# Fitting a minibinder to an adenine methyltransferase

How can a small helical protein grip a surface where charged and oily groups lie side by side? This site on an adenine methyltransferase from Porticoccus sp. runs from a polar helix end into loops bearing leucines, aromatic rings and arginines. A binder must cover the nonpolar parts without stranding charges away from water.

Target sequence: MSRTDWETPQDFFDELDKEFHFRLDVCANDDNAKCNNYITEKLNGLTREWTDRFDLLNSCWMNPPYDRSIGLWMKKAYEESQKGNTVVCLIQGRSTDTKWWHNYVMKSSEIRFIKNRLHFGMDGKFSRANISSVVVIFRPYCKGYPTLSSIDTKGKELRERR

Starting binder, 71 residues: MTAEEVFEYLLELYKKDREEADRYIEENVPDREARKFLMQAIQLVAVNGPNLTDEIIEKIKEIFVRIWEEQ

In silico complex, binder last:
């Protein structure tokens, strides 16, 4: 079974969508796409322009394959942000020692750490993830270090009470 | 209000209450994809405006106005 078959929980996506109004899913298939406009594995989002048809800033959702290509996807997400696109990435909360983490994730605008484990769907069944997840947000022309925050598995901010 | 006045009104409203700004767009814009674009346009200027050039902000405003007037 391919990791590209895994589906993000709809309620988690919907919460972020309220904030970001996603118009393009850059790594999907016909069964798991979260946007009406999406790029399939065959079309390969790494080779495509993510810019909106108005030649204006797009809002992109990215749940990339969790394999050896992840660094290429994070590089592409960063590069698209430098063209003015917003890219919101759902990735594993591991591999913080890699070149791609430091070259690209650490140049993002935000890292939202997800408390507890997401349940990803495959063939209509949702299973608890074995690895933690984070949301990495590349805002247009982002630079400097990301801010850090916490969200729950429904995508809602975990408020600081003190 | 003119579309330009709506743009400025929504920027102020977004800073106070994002959901109310989004609701205003939902209530006035029938096309779903247009709604998403208009909501994102307001968010980008309200939140990310300091990181955008004046040229980009003006382009966003011009396209907002055009889409709004088409509704």

Every structure and outcome here is computed by a predictive model, not measured. Mutations always refer to the binder, and each candidate is built from and compared with the incumbent, the best design so far.

## Helix 3 and its neighbors

The binder's Lys36 lies against target His21 and Arg23 and hydrogen-bonds to the backbone of target Phe22, while its Phe37 rests on that same Arg23. If Lys36Asn + Phe37Arg were the only difference from the incumbent, would predicted binding stay the same?

No, it is predicted to decrease, and the incumbent stays. The candidate cannot be placed reliably on the target. Asparagine may lack lysine's reach, and the new arginine may be repelled by target Arg23, but the two effects cannot be separated.

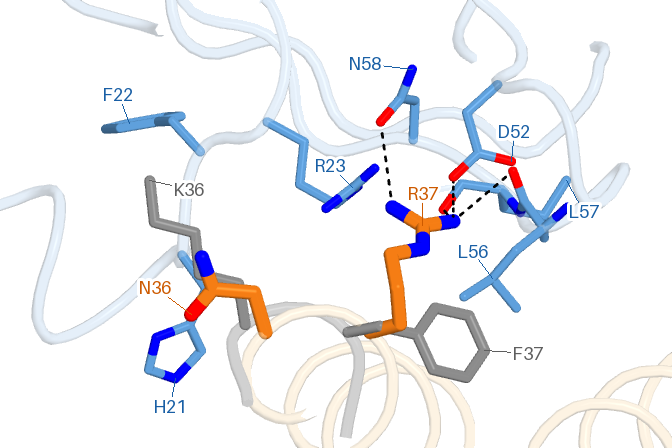
Lys36Asn + Phe37Arg near target His21, Phe22 and Arg23, with old side chains gray, new ones orange and target residues blue. Each close-up shows one of several predicted models, with close polar atoms joined by dashes; only those that persist from model to model count as bonds in the text.

The binder's Asp22, on helix 2, grazes target Lys18 and His21, and its Met39, on helix 3, leans on His21. Does predicted binding rise after Asp22Leu + Met39Leu?

No, it falls in the model, and the pair is dropped. No dependable bound structure emerges. Both leucines would offer only hydrocarbon to a polar histidine, which may be a poor match.

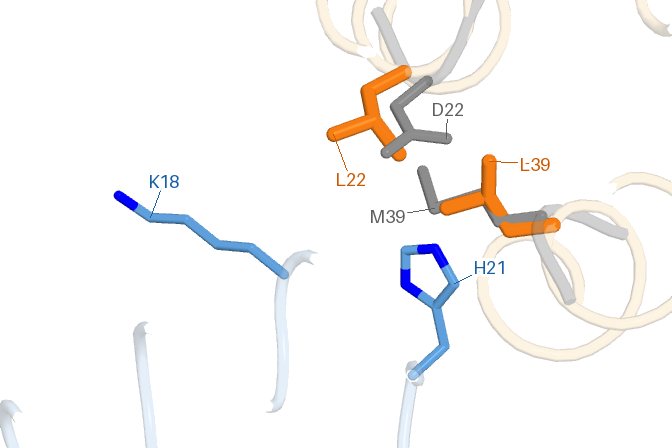
Asp22Leu + Met39Leu overlaid on the incumbent's pose, beside target Lys18 and His21.

On binder helix 1, Glu8 makes no lasting target contact; on helix 4, Ile63 touches target Leu56. Does Glu8Asp + Ile63Val make the modelled binder bind better?

Yes, predicted binding goes up, and this becomes the incumbent. Asp8 stays out of the interface and Val63 still touches Leu56. Elsewhere, binder Arg32 and Glu33 gain hydrogen bonds to target Asn36, and binder Lys36 forms a salt bridge with target Asp17. The binder may settle differently, though neither mutation's own contacts explain the gain.

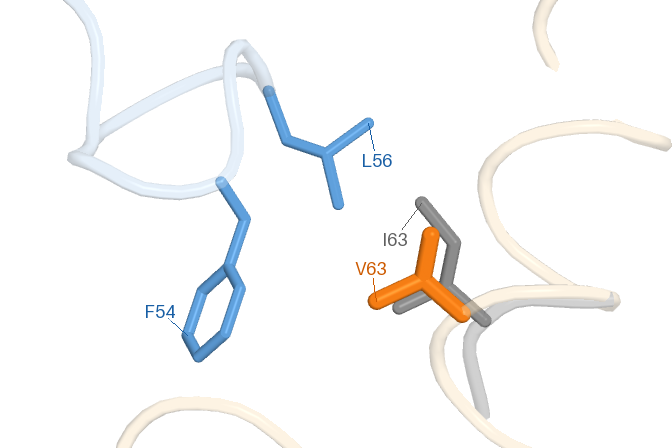
Ile63Val beside target Phe54 and Leu56.

The binder's Met39 still meets target His21, and its Ile67 sits against target Phe54. Is the Met39Asn + Ile67Trp candidate expected to bind worse?

Yes, the prediction is much worse, so neither mutation is kept. Its position on the target is uncertain. Asparagine could be too short to reach the histidine, or tryptophan too bulky beside the phenylalanine.

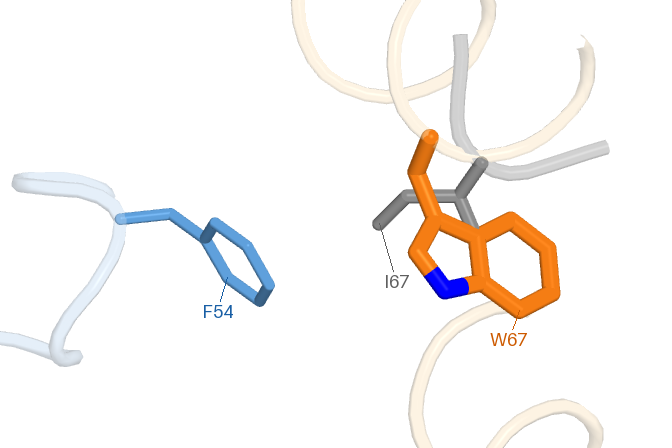
Ile67Trp overlaid on the incumbent's pose, beside target Phe54.

## Around the target's His21

Does Met39Gln alone, changing a binder residue that lies on target His21, confer improved recognition in the model?

Yes, predicted recognition improves greatly, making this the incumbent. Gln39 keeps the contact, and binder Gln40 now touches His21 too, although hydrogen bonds from binder Arg18, Arg32 and Gln43 disappear. Glutamine has roughly methionine's reach with a polar tip, which plausibly suits the histidine. The leucine and asparagine tried earlier, each alongside another mutation, offer less reach.

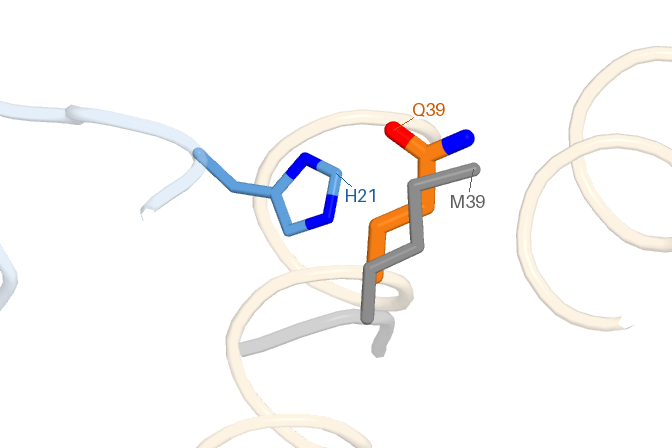
Met39Gln beside target His21.

The binder's Asp22 now hydrogen-bonds to target His21. If Asp22Glu were the only difference from the incumbent, would predicted binding hold steady?

No, it is predicted to drop sharply, and Asp22 stays. Glutamate keeps the hydrogen bond and binder Gln43 regains one to the backbone of target Glu19, but binder Gln40 leaves His21 and binder Phe37 leaves target Leu56. Accommodating the longer side chain may nudge helix 3 out of place. Preserving charge is evidently not enough here.

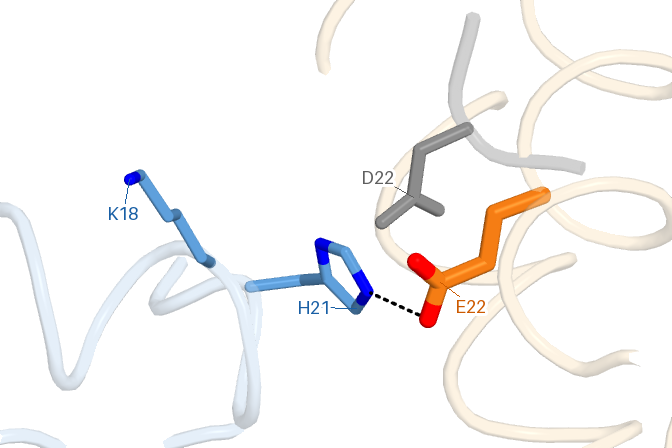
Asp22Glu beside target Lys18 and His21.

The binder's Arg18 rests on target Glu19, while its Arg66 only brushes target Phe54. Does predicted binding rise after Arg18Lys + Arg66Trp?

No, it falls steeply in the model, and the incumbent stands. There is no trustworthy pose to inspect. Lysine preserves the charge at position 18, whereas tryptophan brings a large ring near Phe54, so crowding is one possible cause.

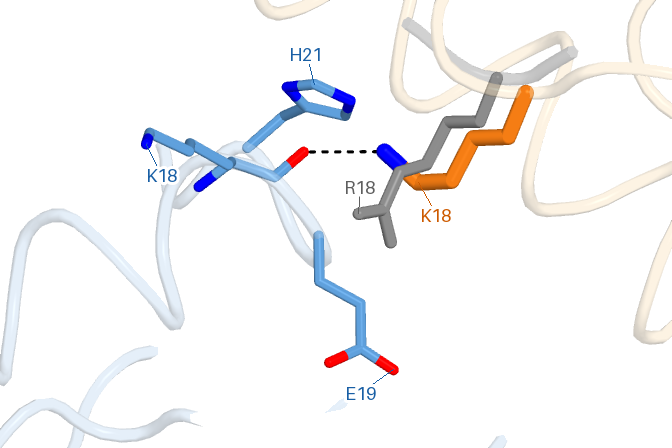
Arg18Lys near target Lys18, Glu19 and His21.

The binder's Lys36 pairs with target Asp17, lies on His21 and bonds to the Phe22 backbone. Its Gln43 skims target Glu19, Phe20, His21 and Arg139. Does Lys36Ala + Gln43Leu give better predicted binding?

No, the candidate is predicted to bind far worse and is set aside. Ala36 touches only target Arg23, Leu43 rests on target Glu19, and binder Asp22 and Glu33 lose their hydrogen bonds. Removing lysine's salt bridge and backbone bond is a likely cost, though the leucine may contribute.

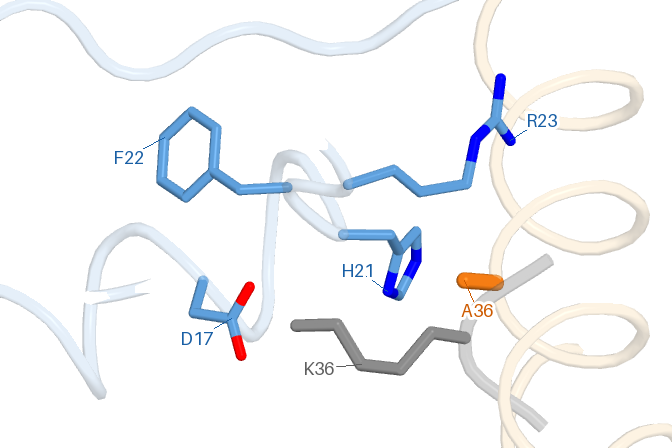
Lys36Ala beside target Asp17, His21, Phe22 and Arg23.

## The ends of helix 3

Near one end of this helix, binder Glu33 touches and hydrogen-bonds to target Asn36; near the other, binder Asn48 lies against target Pro140. Is Glu33Asp + Asn48Asp expected to bind worse?

No, it is predicted to bind better and becomes the incumbent. Asp33 keeps the hydrogen bond, and Asp48 adds a salt bridge to target Arg139. Binder Arg32 also regains its bond to target Asn36, and binder Lys59 reaches target Asp55. The new charge pair is an attractive explanation, but neither mutation is tested alone.

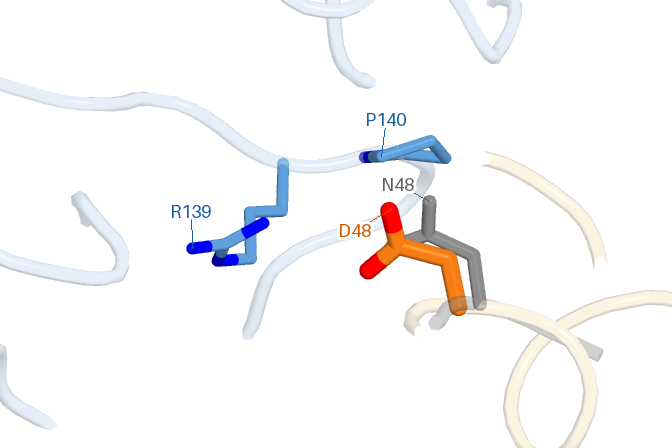
Asn48Asp beside target Arg139 and Pro140.

The binder's Asn51 makes only glancing contact with target Pro140 and Tyr141. Does Asn51Phe improve predicted recognition?

No, recognition worsens greatly in the model, so Asn51 remains. The ring finds no steady partner. Binder Asp31 gains a salt bridge to target Arg53, while binder Asp22 and Asp33 lose their hydrogen bonds. These distant changes suggest that the binder sits differently, perhaps because phenylalanine disturbs the end of the helix.

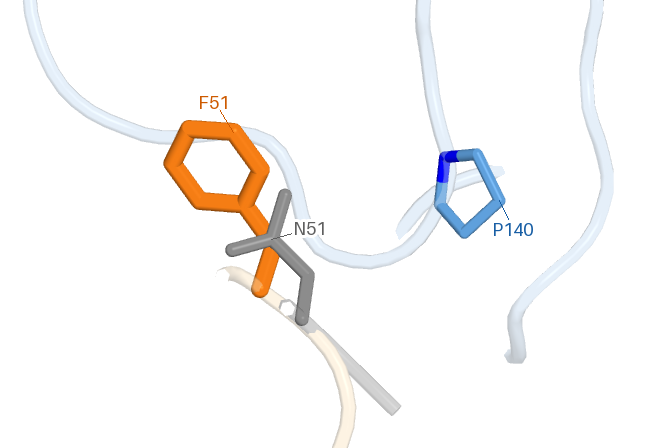
Asn51Phe near target Pro140.

## The target's helix end and adjoining loops

The binder's Lys36 engages target Asp17, His21, Phe22 and Arg23, and its Ile56 rests on target Tyr141. If Lys36Glu + Ile56Tyr were the only difference, would modelled binding be unchanged?

No, it is predicted to decrease greatly, and the pair is discarded. The model settles on no reliable arrangement. Glutamate would face Asp17 with a like charge, and tyrosine may crowd Tyr141.

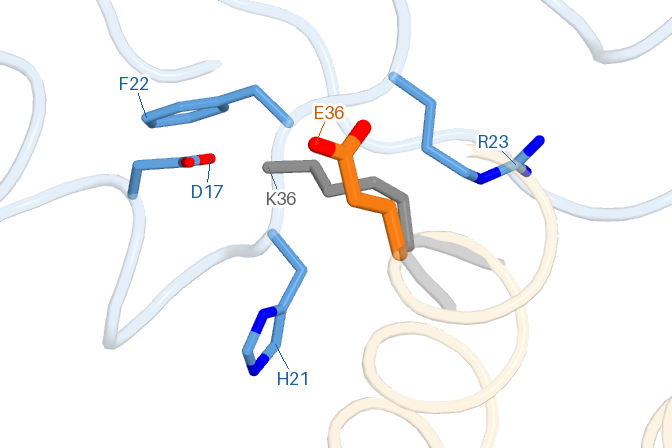
Lys36Glu overlaid on the incumbent's pose, beside target Asp17, His21, Phe22 and Arg23.

Binder Asp22 bonds to target His21, and binder Lys36 to target Asp17 and the Phe22 backbone. Does predicted binding rise after Asp22Arg + Lys36Glu, which swaps their charges?

No, it falls a long way in the model, and the incumbent holds. The binder shifts: Arg22 has no stable contact, Glu36 retains only His21, and binder Asp33 and Ala34 move against target Phe54. Net charge is unchanged, which suggests that the placement of each charge matters.

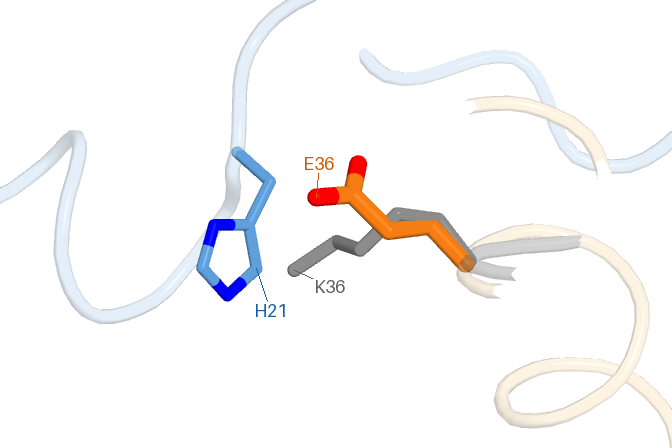
Lys36Glu beside target His21, with the incumbent overlaid on the candidate's pose.

The binder's Phe37 lies on target Arg23 and Leu56, while its Gln43 still only skims target Glu19, Phe20, His21 and Arg139. Does Phe37Leu + Gln43Arg make for better predicted binding?

Yes, it goes up in the model, giving a new incumbent. Leu37 keeps both contacts and adds target Phe54. Arg43 lies along target Glu19 and Phe20 and bonds to the Glu19 backbone, despite the nearby positive charge of target Arg139. A snugger nonpolar fit and a longer hydrogen-bond donor could both help.

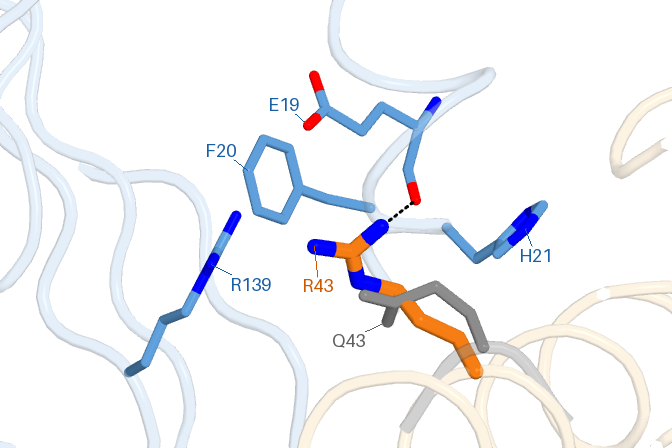
Gln43Arg among target Glu19, Phe20, His21 and Arg139.

The binder's Asn28 has no regular target partner. Its Gln40 touches target His21, Arg23 and Ser59, bonding to Arg23 and the Leu57 backbone. Is Asn28Arg + Gln40Asn expected to bind worse?

No, predicted binding is about equal, and the incumbent is retained. Arg28 stays clear of the target, while Asn40 trades glutamine's contacts for a bond to the His21 backbone. Binder Arg32 and Asp33 also lose their bonds to target Asn36, so those appear dispensable. The shorter amide may compensate through its new partner.

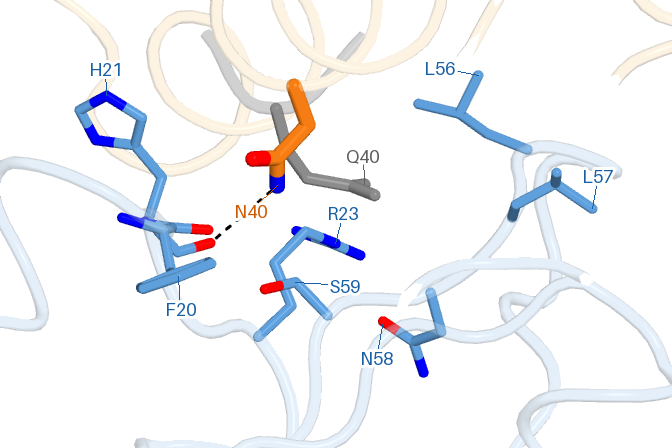
Gln40Asn near target His21, Arg23, Leu57 and Ser59.

## The nonpolar patches and the rim

Binder Leu37 nestles among target Arg23, Phe54 and Leu56, and binder Arg43 contacts target Glu19 and Phe20. Does Leu37Lys + Arg43Gln improve predicted recognition?

No, modelled recognition is far worse, with no credible pose, and both mutations are dropped. Earlier incumbents carried Gln43, so suspicion falls mainly on Lys37. Like the arginine tried there, it would put a positive charge between oily side chains and Arg23.

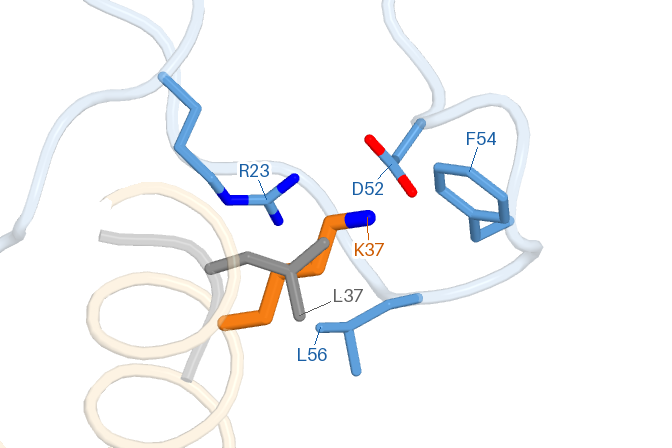
Leu37Lys near target Arg23, Asp52, Phe54 and Leu56.

The binder's Leu52, in the loop after helix 3, leans on target Tyr141. If Leu52Asp were the only change, would predicted binding remain the same?

No, it is predicted to decrease greatly, so Leu52 stays. The candidate has no well-defined placement. A charged aspartate probably cannot replace leucine's nonpolar contact with the ring, and it may also unsettle the binder's loop.

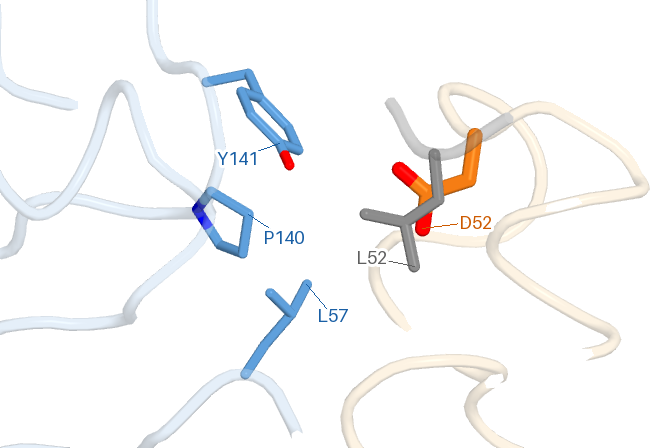
Leu52Asp overlaid on the incumbent's pose, near target Leu57, Pro140 and Tyr141.

Binder Leu44 touches target Leu57, and binder Ile56 touches target Tyr141. Does predicted binding rise after Leu44Gln + Ile56Val?

No, it falls markedly in the model, and the incumbent stays. Gln44 still meets Leu57, but Val56 loses Tyr141 and only grazes Leu57. Placing an amide against leucine and shortening a nonpolar contact could each weaken this patch.

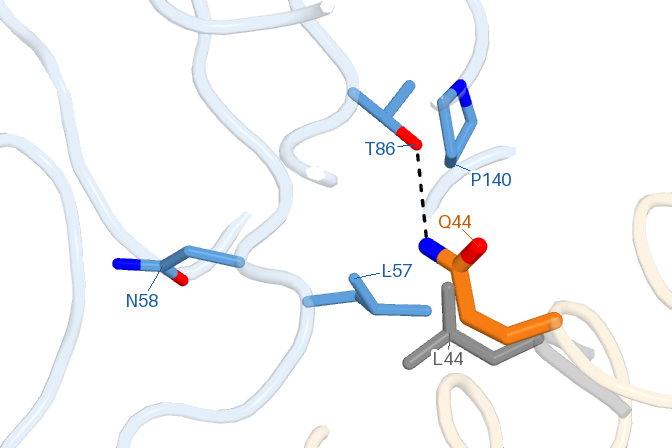
Leu44Gln near target Leu57, Asn58, Thr86 and Pro140.

The binder's Arg18 now just brushes target Lys18 and Glu19, while its Arg43 lies on target Glu19 and Phe20 and bonds to the Glu19 backbone. Does Arg18Thr + Arg43His give better predicted binding?

No, it stays about the same in the model, and the incumbent is kept. Thr18 makes no lasting contact, while His43 preserves the backbone bond and touches target Glu19 and His21. Position 18 seems peripheral, and hydrogen bonding may matter more than charge at position 43.

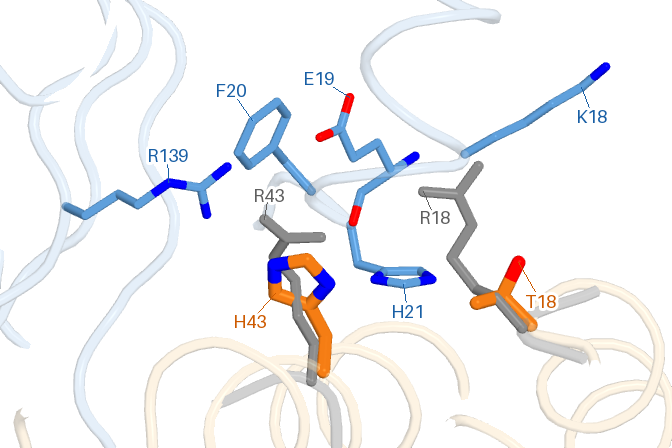
Arg18Thr + Arg43His near target Lys18, Glu19, Phe20, His21 and Arg139.

## What this target wants

The best design carries Glu8Asp + Glu33Asp + Phe37Leu + Met39Gln + Gln43Arg + Asn48Asp + Ile63Val. It is predicted to bind far better than the starting design, with a confidently modelled interface.

Final binder: MTAEEVFDYLLELYKKDREEADRYIEENVPDRDARKLLQQAIRLVAVDGPNLTDEIIEKIKEVFVRIWEEQ

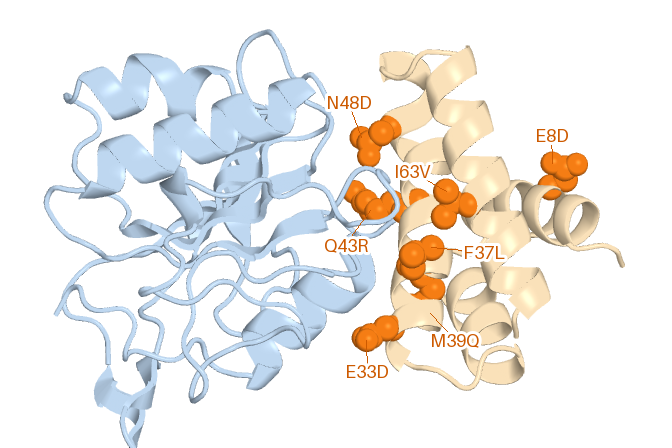
The final complex, with the target pale blue, the binder pale orange and side chains that differ from the start shown as orange spheres.

Around target His21, the predictions favor polar side chains of the proper length: glutamine at binder position 39 and aspartate at 22, each supported by a single-mutation comparison. They favor lysine at 36, reaching target Asp17 and the Phe22 backbone, although every replacement there comes with a second mutation. Position 40 appears to accept either amide, and 43 either arginine or histidine for bonding to the Glu19 backbone. Aspartate suits 48, though the final model shows it against target Pro140 without the Arg139 salt bridge.

The rest of the interface leans on medium-sized nonpolar residues. Binder Leu37, Ile60, Val63 and Ile67 cover target Phe54 and Leu56, binder Leu44 meets target Leu57, and binder Leu52 and Ile56 meet target Tyr141.

The predictions argue against lengthening binder position 22, putting aspartate at 52 or placing phenylalanine at 51. Less directly, because the evidence comes from paired mutations, they discourage removing or reversing the charge at 36, a positive charge at 37, a polar group at 44, and large rings at 56, 66 or 67.